A phenylalanine sits in a loop just beyond a helix, its aromatic ring offering a greasy foothold near an arginine and a lysine. It belongs to our target, a RelE/ParE family toxin from a type II toxin-antitoxin system of Pseudomonadota, and our binder is a nanobody. Every structure and binding outcome here is a computational prediction, and none comes from an assay.

The target: MTTAKVIFGPEVDAAMVRLIDFVSVDEIPDVVHFLEQVQTRLVKALATFPQSGAPFQGDVRMFAVSGYTFLYEYHAPTNEVHILSMIAPGQDWR

The starting nanobody: QVQLQESGGGLVQAGGSLRLSCAASGYTDSIFISGWYRQAPGKEREFVAAITDDDNKSYADSVKGRFTISRDNAKNTVYLQMNSLKPEDTAVYYCAAFGEDEDVEVYWGQGTQVTVSS

In silico complex, binder last:
Amino acid sequence: MTTAKVIFGPEVDAAMVRLIDFVSVDEIPDVVHFLEQVQTRLVKALATFPQSGAPFQGDVRMFAVSGYTFLYEYHAPTNEVHILSMIAPGQDWR
Amino acid sequence: QVQLQESGGGLVQAGGSLRLSCAASGYTDSIFISGWYRQAPGKEREFVAAITDDDNKSYADSVKGRFTISRDNAKNTVYLQMNSLKPEDTAVYYCAAFGEDEDVEVYWGQGTQVTVSS
Repeated sequence: MTTAKVIFGPEVDAAMVRLIDFVSVDEIPDVVHFLEQVQTRLVKALATFPQSGAPFQGDVRMFAVSGYTFLYEYHAPTNEVHILSMIAPGQDWR
Repeated sequence: QVQLQESGGGLVQAGGSLRLSCAASGYTDSIFISGWYRQAPGKEREFVAAITDDDNKSYADSVKGRFTISRDNAKNTVYLQMNSLKPEDTAVYYCAAFGEDEDVEVYWGQGTQVTVSS
């Protein structure tokens, strides 16, 4: 089966770290687990349906899952989805 | 717990048309992407078309302009209208769906055969 490979860029990792920095120590395990579930949902959706995101700017698409918005590009020659950034619920800027 | 049932496959002459249907049953409210893959003999399963619940449609380059994906939410059914069929469209066509439920799964149908003869 020729599903796309989903690759997370460093700005997504940084965004997840920033979210955890605002979480109380008691809540960190639950938040990490939830973010891992969001990541799993994103990967399953875009690996199977890489062009399902709405057009954003140029070749960049937007895909929302579990209240988080992901900016990504799909590179057809390599069949790769490159996740460029993550926008948390209520976060207003890219 | 979503089940997908394809129908509408068959034998058709080149240049002809077929419409495939994919009916979903079970906990279908969580599905927000549906689509079609196909697998020709000796080849890997490949993407054909997809539609989202906000009507964003996408197509493989090999089918653009000939195939149209659509849906009827009242029937929980997704359609693939295939026009100007070519022998290279011969394959088993699989319906696929993705939703945000507790299982976070991509669901697959059993496939329907499409054969295009010259």

Numbering runs sequentially along each chain, without an antibody scheme. That ring is the target's Phe49, and the helix carries Arg41, Lys44, Ala45 and Thr48. Each step makes substitutions in the best nanobody so far, the template. They come in pairs, so neither partner alone can take credit or blame.

We begin in CDR3, with valine in place of Phe98 and aspartate in place of Glu100. The predicted affinity exceeds that of the starting design. The pose shifts: Phe98 lay against the target's Arg41, Lys44, Ala45 and Phe49, whereas valine meets Lys44 and Thr48. Aspartate gives up glutamate's hydrogen bonds to target Ser66 but forms a salt bridge with Arg41, plausibly a good trade. This becomes the template.

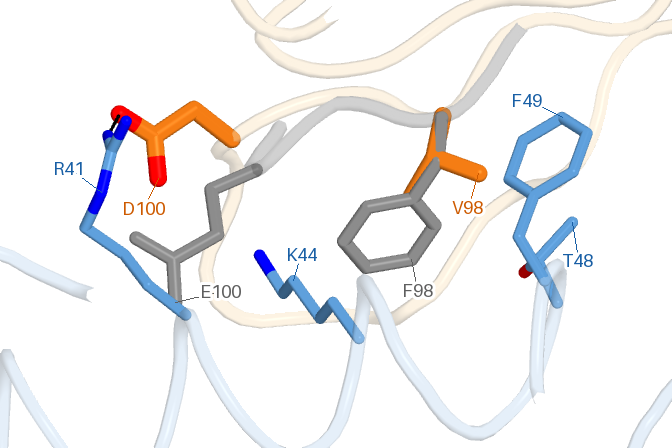
Val98 and Asp100 near target Arg41, Lys44, Thr48 and Phe49, with the old binder overlaid on the new pose; old side chains are gray, new ones orange and target residues blue. The close-ups each come from a single predicted structure, whose polar contacts are dashed; the text follows the consensus of the predictions, so the two can differ.

For histidine in place of Ser58, in CDR2, and glutamine in place of Asp100, the computed verdict is a large loss. Histidine keeps serine's hydrogen bond to the target's Ser52 backbone and also reaches Phe63. Glutamine hydrogen-bonds to Arg41, but being neutral it forfeits the salt bridge, which may outweigh the added contact.

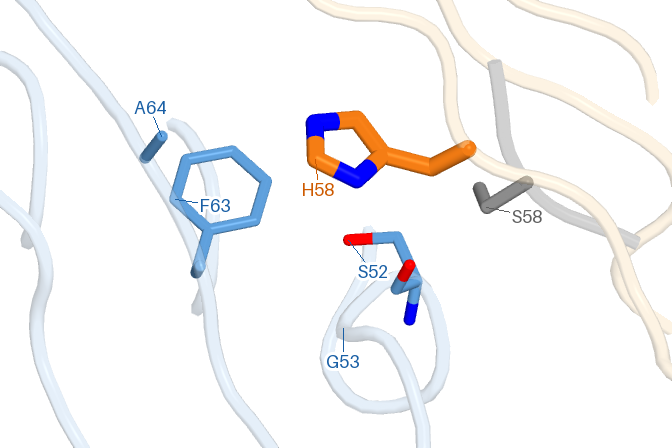
Histidine at 58 beside target Ser52 and Phe63.

Isoleucine in place of Phe32, in CDR1, with threonine in place of Ser58, appears in the model to boost binding. Isoleucine stays against the target's Arg41 while releasing Ala45, and threonine preserves serine's contacts with Ser52. The contacts don't explain the gain, but both substitutions carry forward.

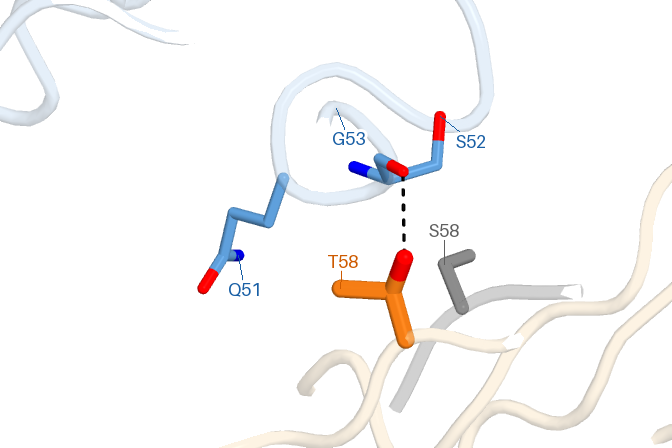
Threonine at 58 beside target Gln51, Ser52 and Gly53.

Next to the template, the variant with tryptophan in place of Ile32 and glutamine in place of Ala50 is predicted to bind far worse. Tryptophan spreads beyond the target's Arg41 to Ala45, Phe63 and Val65, and glutamine adds Ser52 to alanine's Phe49 contact. Yet the binder's Thr52 loses Phe63, and its Asp101 loses a hydrogen bond to Lys44. Added bulk may displace its neighbors.

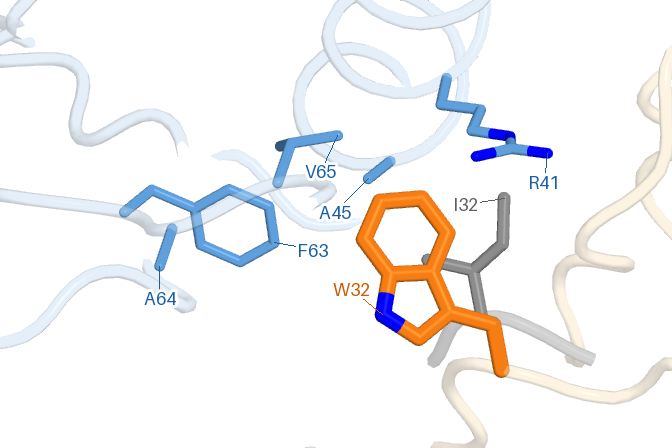
Tryptophan at 32 among target Arg41, Ala45, Phe63 and Val65.

Tyrosine in place of Ile33, and tryptophan in place of Glu105: modelled binding deteriorates sharply. No reliable pose emerges. Glu105 only grazed the target, but Ile33 nestled against its Ala45, Phe49 and Phe63, where a ring may not fit.

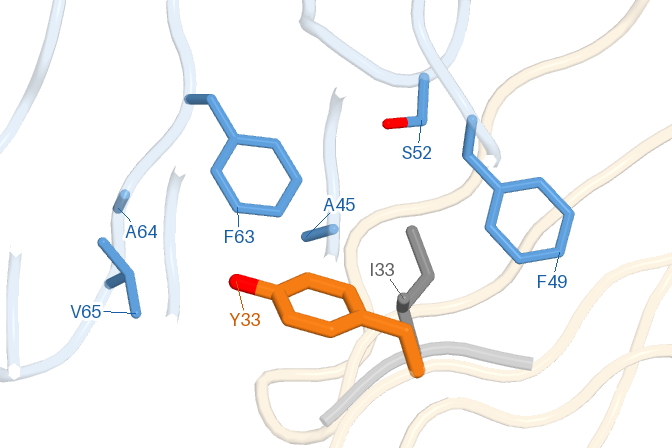
Tyrosine at 33 near target Ala45, Phe49 and Phe63, with the variant overlaid on the earlier pose.

As for serine in place of Asp100 and isoleucine in place of Val106, the binder ends up with much weaker predicted binding. Isoleucine rests on the target's Thr48, as valine did. Serine, short and uncharged, hardly reaches Arg41, and the binder's Gly99 loses its hydrogen bond to Lys44. Again the missing salt bridge is a suspect.

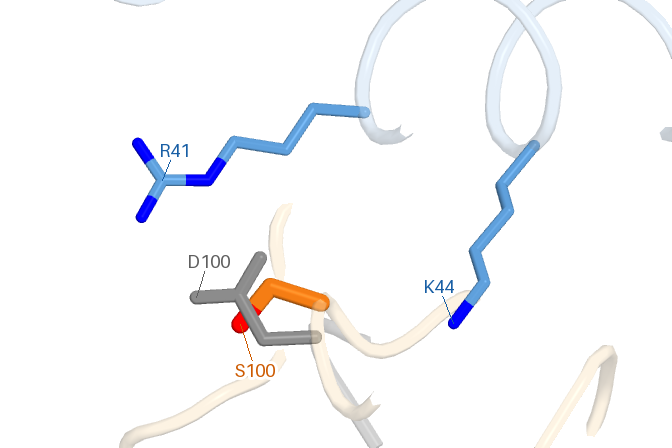
Serine at 100 near target Arg41 and Lys44.

With tryptophan in place of Ser34 and leucine in place of Gly35, the expected affinity trails the template's badly. Both small CDR1 residues only brushed the target's Phe49, and the variant finds no dependable pose. Perhaps large side chains have no room here.

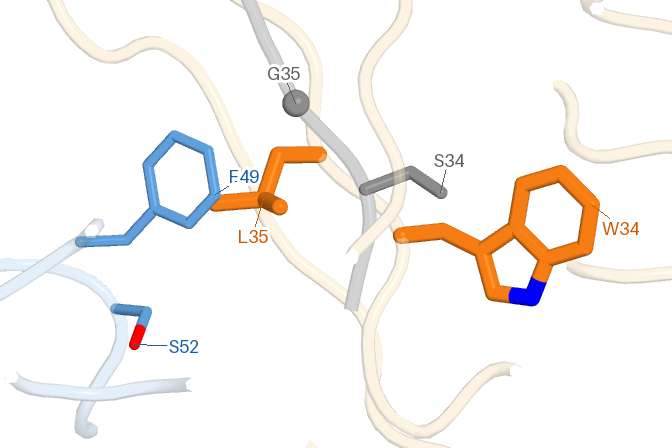
Tryptophan at 34 and leucine at 35, with target Phe49 and Ser52.

For serine in place of Gly35 and tyrosine in place of Gly99, the prediction is a heavy loss. Serine still just brushes the target's Phe49, while tyrosine drops glycine's backbone hydrogen bond to Lys44 and finds no lasting partner. A few contacts appear elsewhere, but the binder's Phe47 and Ala50 leave Phe49, and its Tyr37 loses a hydrogen bond to Thr48. The interface seems to loosen around the ring.

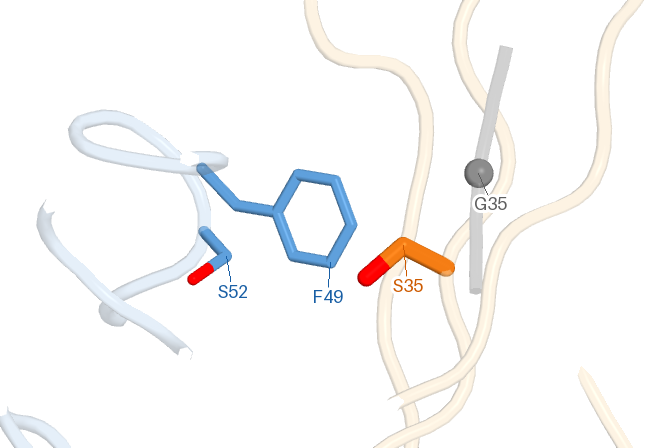
Serine at 35 near target Phe49 and Ser52.

Glutamine in place of Asp101, with tyrosine in place of Val104, looks neutral in the calculation. Both positions give up backbone hydrogen bonds to the target's Lys44, but tyrosine now leans on that lysine, perhaps compensating. The template stays.

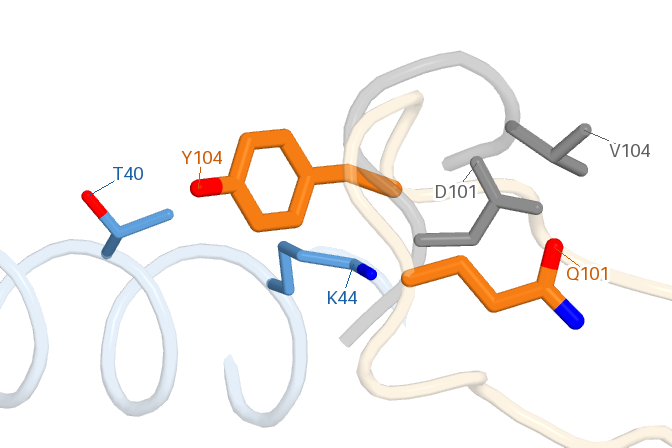
Glutamine at 101 and tyrosine at 104 near target Thr40 and Lys44.

Compared with the template, the variant with alanine in place of Ile33 and isoleucine in place of Val106 is modelled as binding much worse. Position 106 adds the target's Thr3 to Thr48, but alanine keeps only Phe49, abandoning Ala45 and Phe63. It probably leaves a hydrophobic space unfilled.

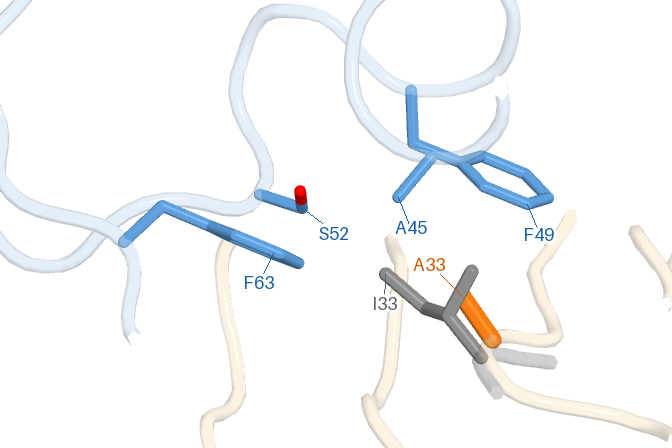
Alanine at 33 with target Ala45, Phe49 and Phe63.

Isoleucine in place of Val104, and glycine in place of Val106: predicted binding improves. Position 104 exchanges its backbone hydrogen bond to the target's Lys44 for glancing contacts along the helix, and glycine scarcely meets Thr48, where valine rested. These lighter contacts don't explain the result, though glycine may let the loop settle. This is our new template.

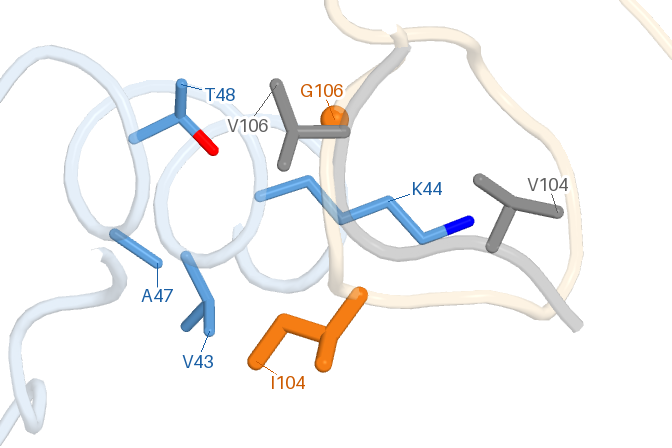
Isoleucine at 104 and glycine at 106 near target Lys44 and Thr48, with the old binder overlaid on the new pose.

With aspartate in place of Ile32 and glutamate in place of Ser34, the nanobody ends up binding worse in the model. Glutamate, like serine, only skims the target's Phe49. Aspartate turns isoleucine's packing on Arg41 into a salt bridge, but the binder's Asp100 loses its own. The two acids seem to compete for one arginine.

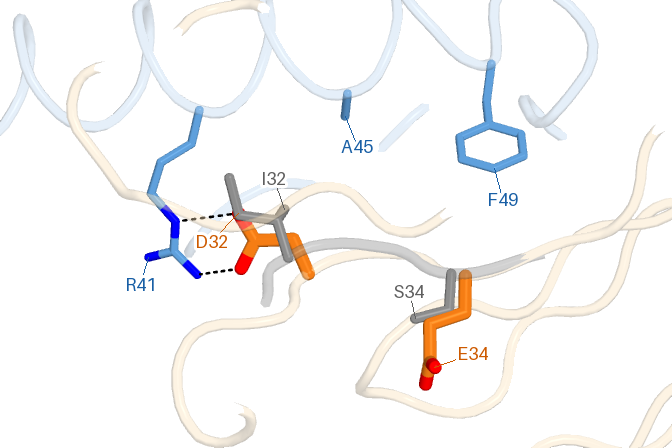
Aspartate at 32 and glutamate at 34, with target Arg41 and Phe49.

The computed affinity with arginine in place of Gly35 and glutamate in place of Asp100 falls far below the template's. No trustworthy pose remains. Glutamate keeps the charge that paired with the target's Arg41, though with longer reach, while arginine puts bulk and charge where glycine just grazed Phe49, the likelier trouble.

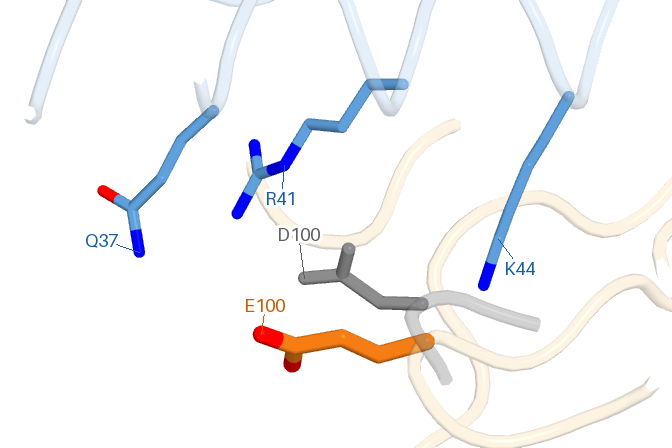
Glutamate at 100 near target Arg41 and Lys44.

For leucine in place of Gly99 and glutamine in place of Asp103, the computed verdict is a gain. Both positions go from brushing the target's Lys44 to hydrogen-bonding it through their backbones. The binder's Ile104 also settles on Lys44, and its Gly106 backbone bonds to Thr48, suggesting a better-seated loop. We carry both forward.

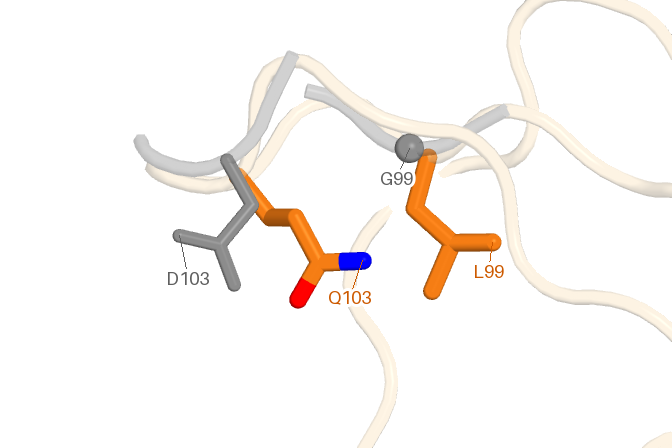
Leucine at 99 and glutamine at 103, with no target residue close enough to draw.

Isoleucine in place of Gly35, with lysine in place of Gly106, appears to compromise modelled binding severely. No convincing pose is found. One glycine lay by the target's Phe49 and the other bonded to Thr48, and either spot may be too tight for these side chains.

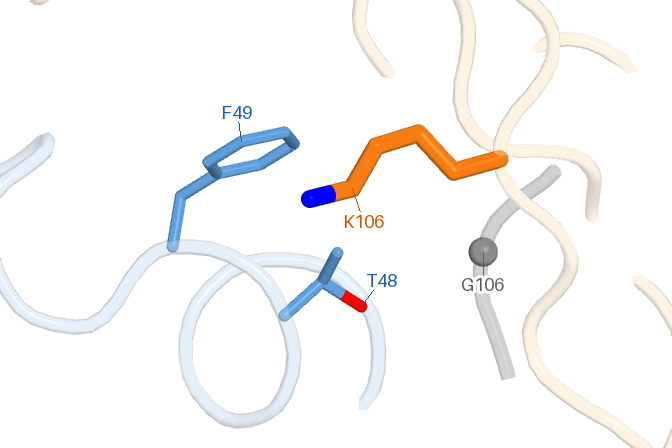
Lysine at 106 near target Thr48 and Phe49.

Against the template, the variant with methionine in place of Ile32 and phenylalanine in place of Ala96 is expected to bind far worse. Methionine adds the target's Ala45 to Arg41, and phenylalanine meets Phe49, as alanine did. But the pose shifts: despite new contacts elsewhere, the binder's Ile33 and Phe47 leave Phe49, and Tyr37 loses its bond to Thr48. The incoming ring may crowd them out.

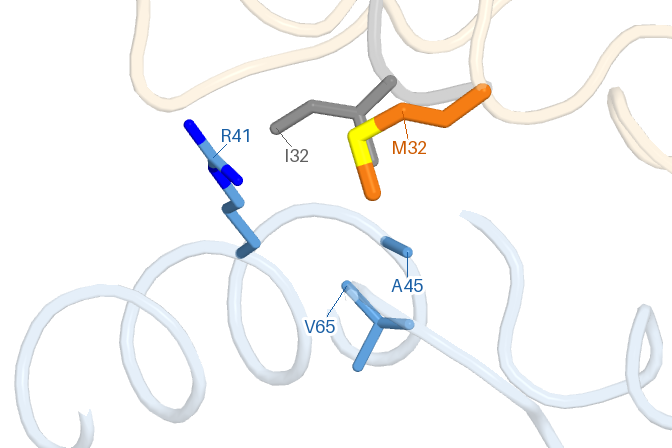
Methionine at 32 near target Arg41, Ala45 and Val65.

Glycine in place of Ser34, and arginine in place of Glu105: predicted binding declines. Position 34 still only skims the target's Phe49, and position 105 its Thr3 and Thr48. The binder's Asp100 loses its packing against Arg41, but otherwise the contacts explain little.

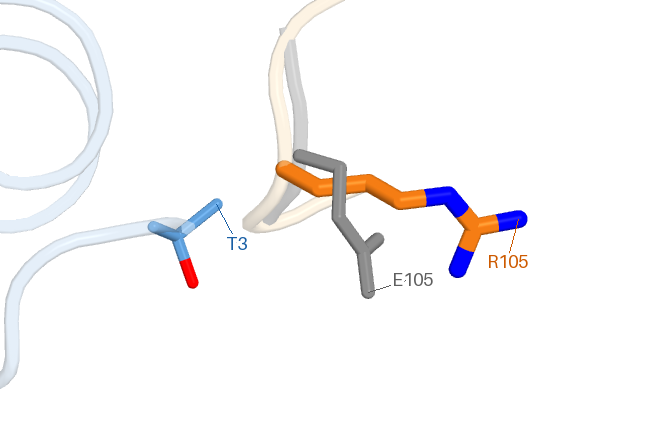
Arginine at 105 near target Thr3.

As for methionine in place of Asn56 and isoleucine in place of Leu99, predicted binding ends up about as before. Methionine reaches the target's Phe63, where asparagine had no steady partner, and isoleucine keeps leucine's backbone hydrogen bond to Lys44. The template stays.

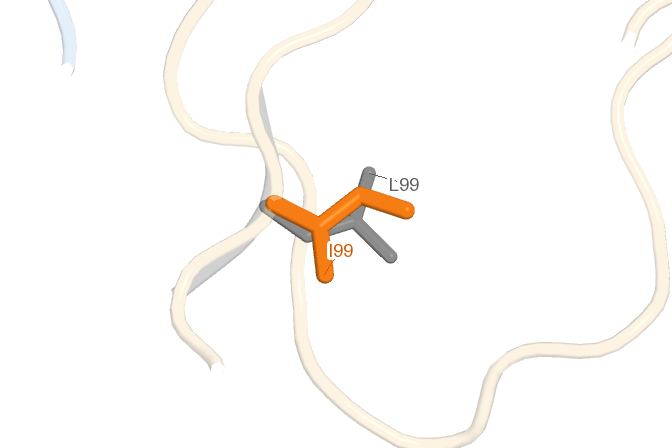
Isoleucine at 99, with no target residue close enough to draw.

Our best design is therefore the template that gained Leu99 and Gln103, and it also carries Ile32, Thr58, Val98, Asp100, Ile104 and Gly106. Its modelled interface is confident, and it is predicted to bind far better than the starting nanobody.

Its sequence: QVQLQESGGGLVQAGGSLRLSCAASGYTDSIIISGWYRQAPGKEREFVAAITDDDNKTYADSVKGRFTISRDNAKNTVYLQMNSLKPEDTAVYYCAAVLDDEQIEGYWGQGTQVTVSS

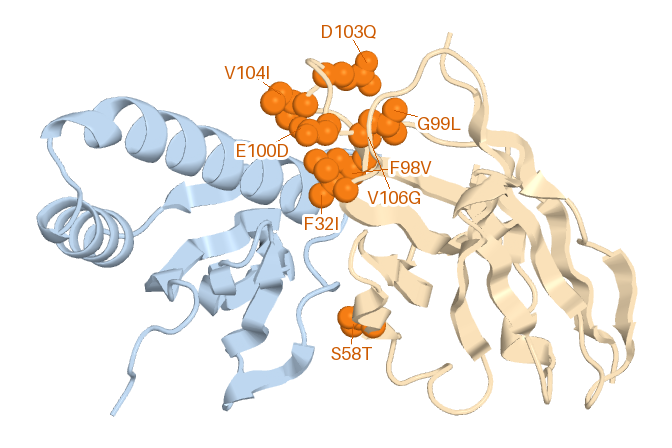
The final complex, with the target pale blue, the binder pale orange and side chains that differ from the start as orange spheres.

So what does this target want? The predictions favor surrounding its Phe49 with the binder's compact Ile33, Ala50, Ala96 and Val98, alongside framework Tyr37 and Phe47. For the target's Arg41, they favor aspartate at 100, with isoleucine at 32 packing nearby. Its Lys44 takes backbone hydrogen bonds from binder positions 99, 101 and 103, a salt bridge from Asp101 and packing from Ile104. The binder's Tyr37 and Gly106 hydrogen-bond to target Thr48, and Thr58 to Ser52.

Remembering that every substitution had a partner, the predictions argue against replacing the binder's Gly35, resizing Ile33, adding bulk at 50, 96 or 106, neutralizing Asp100, or offering the target's Arg41 a competing acid. They favor a close fit around the target's phenylalanine and a loop backbone well seated along its helix.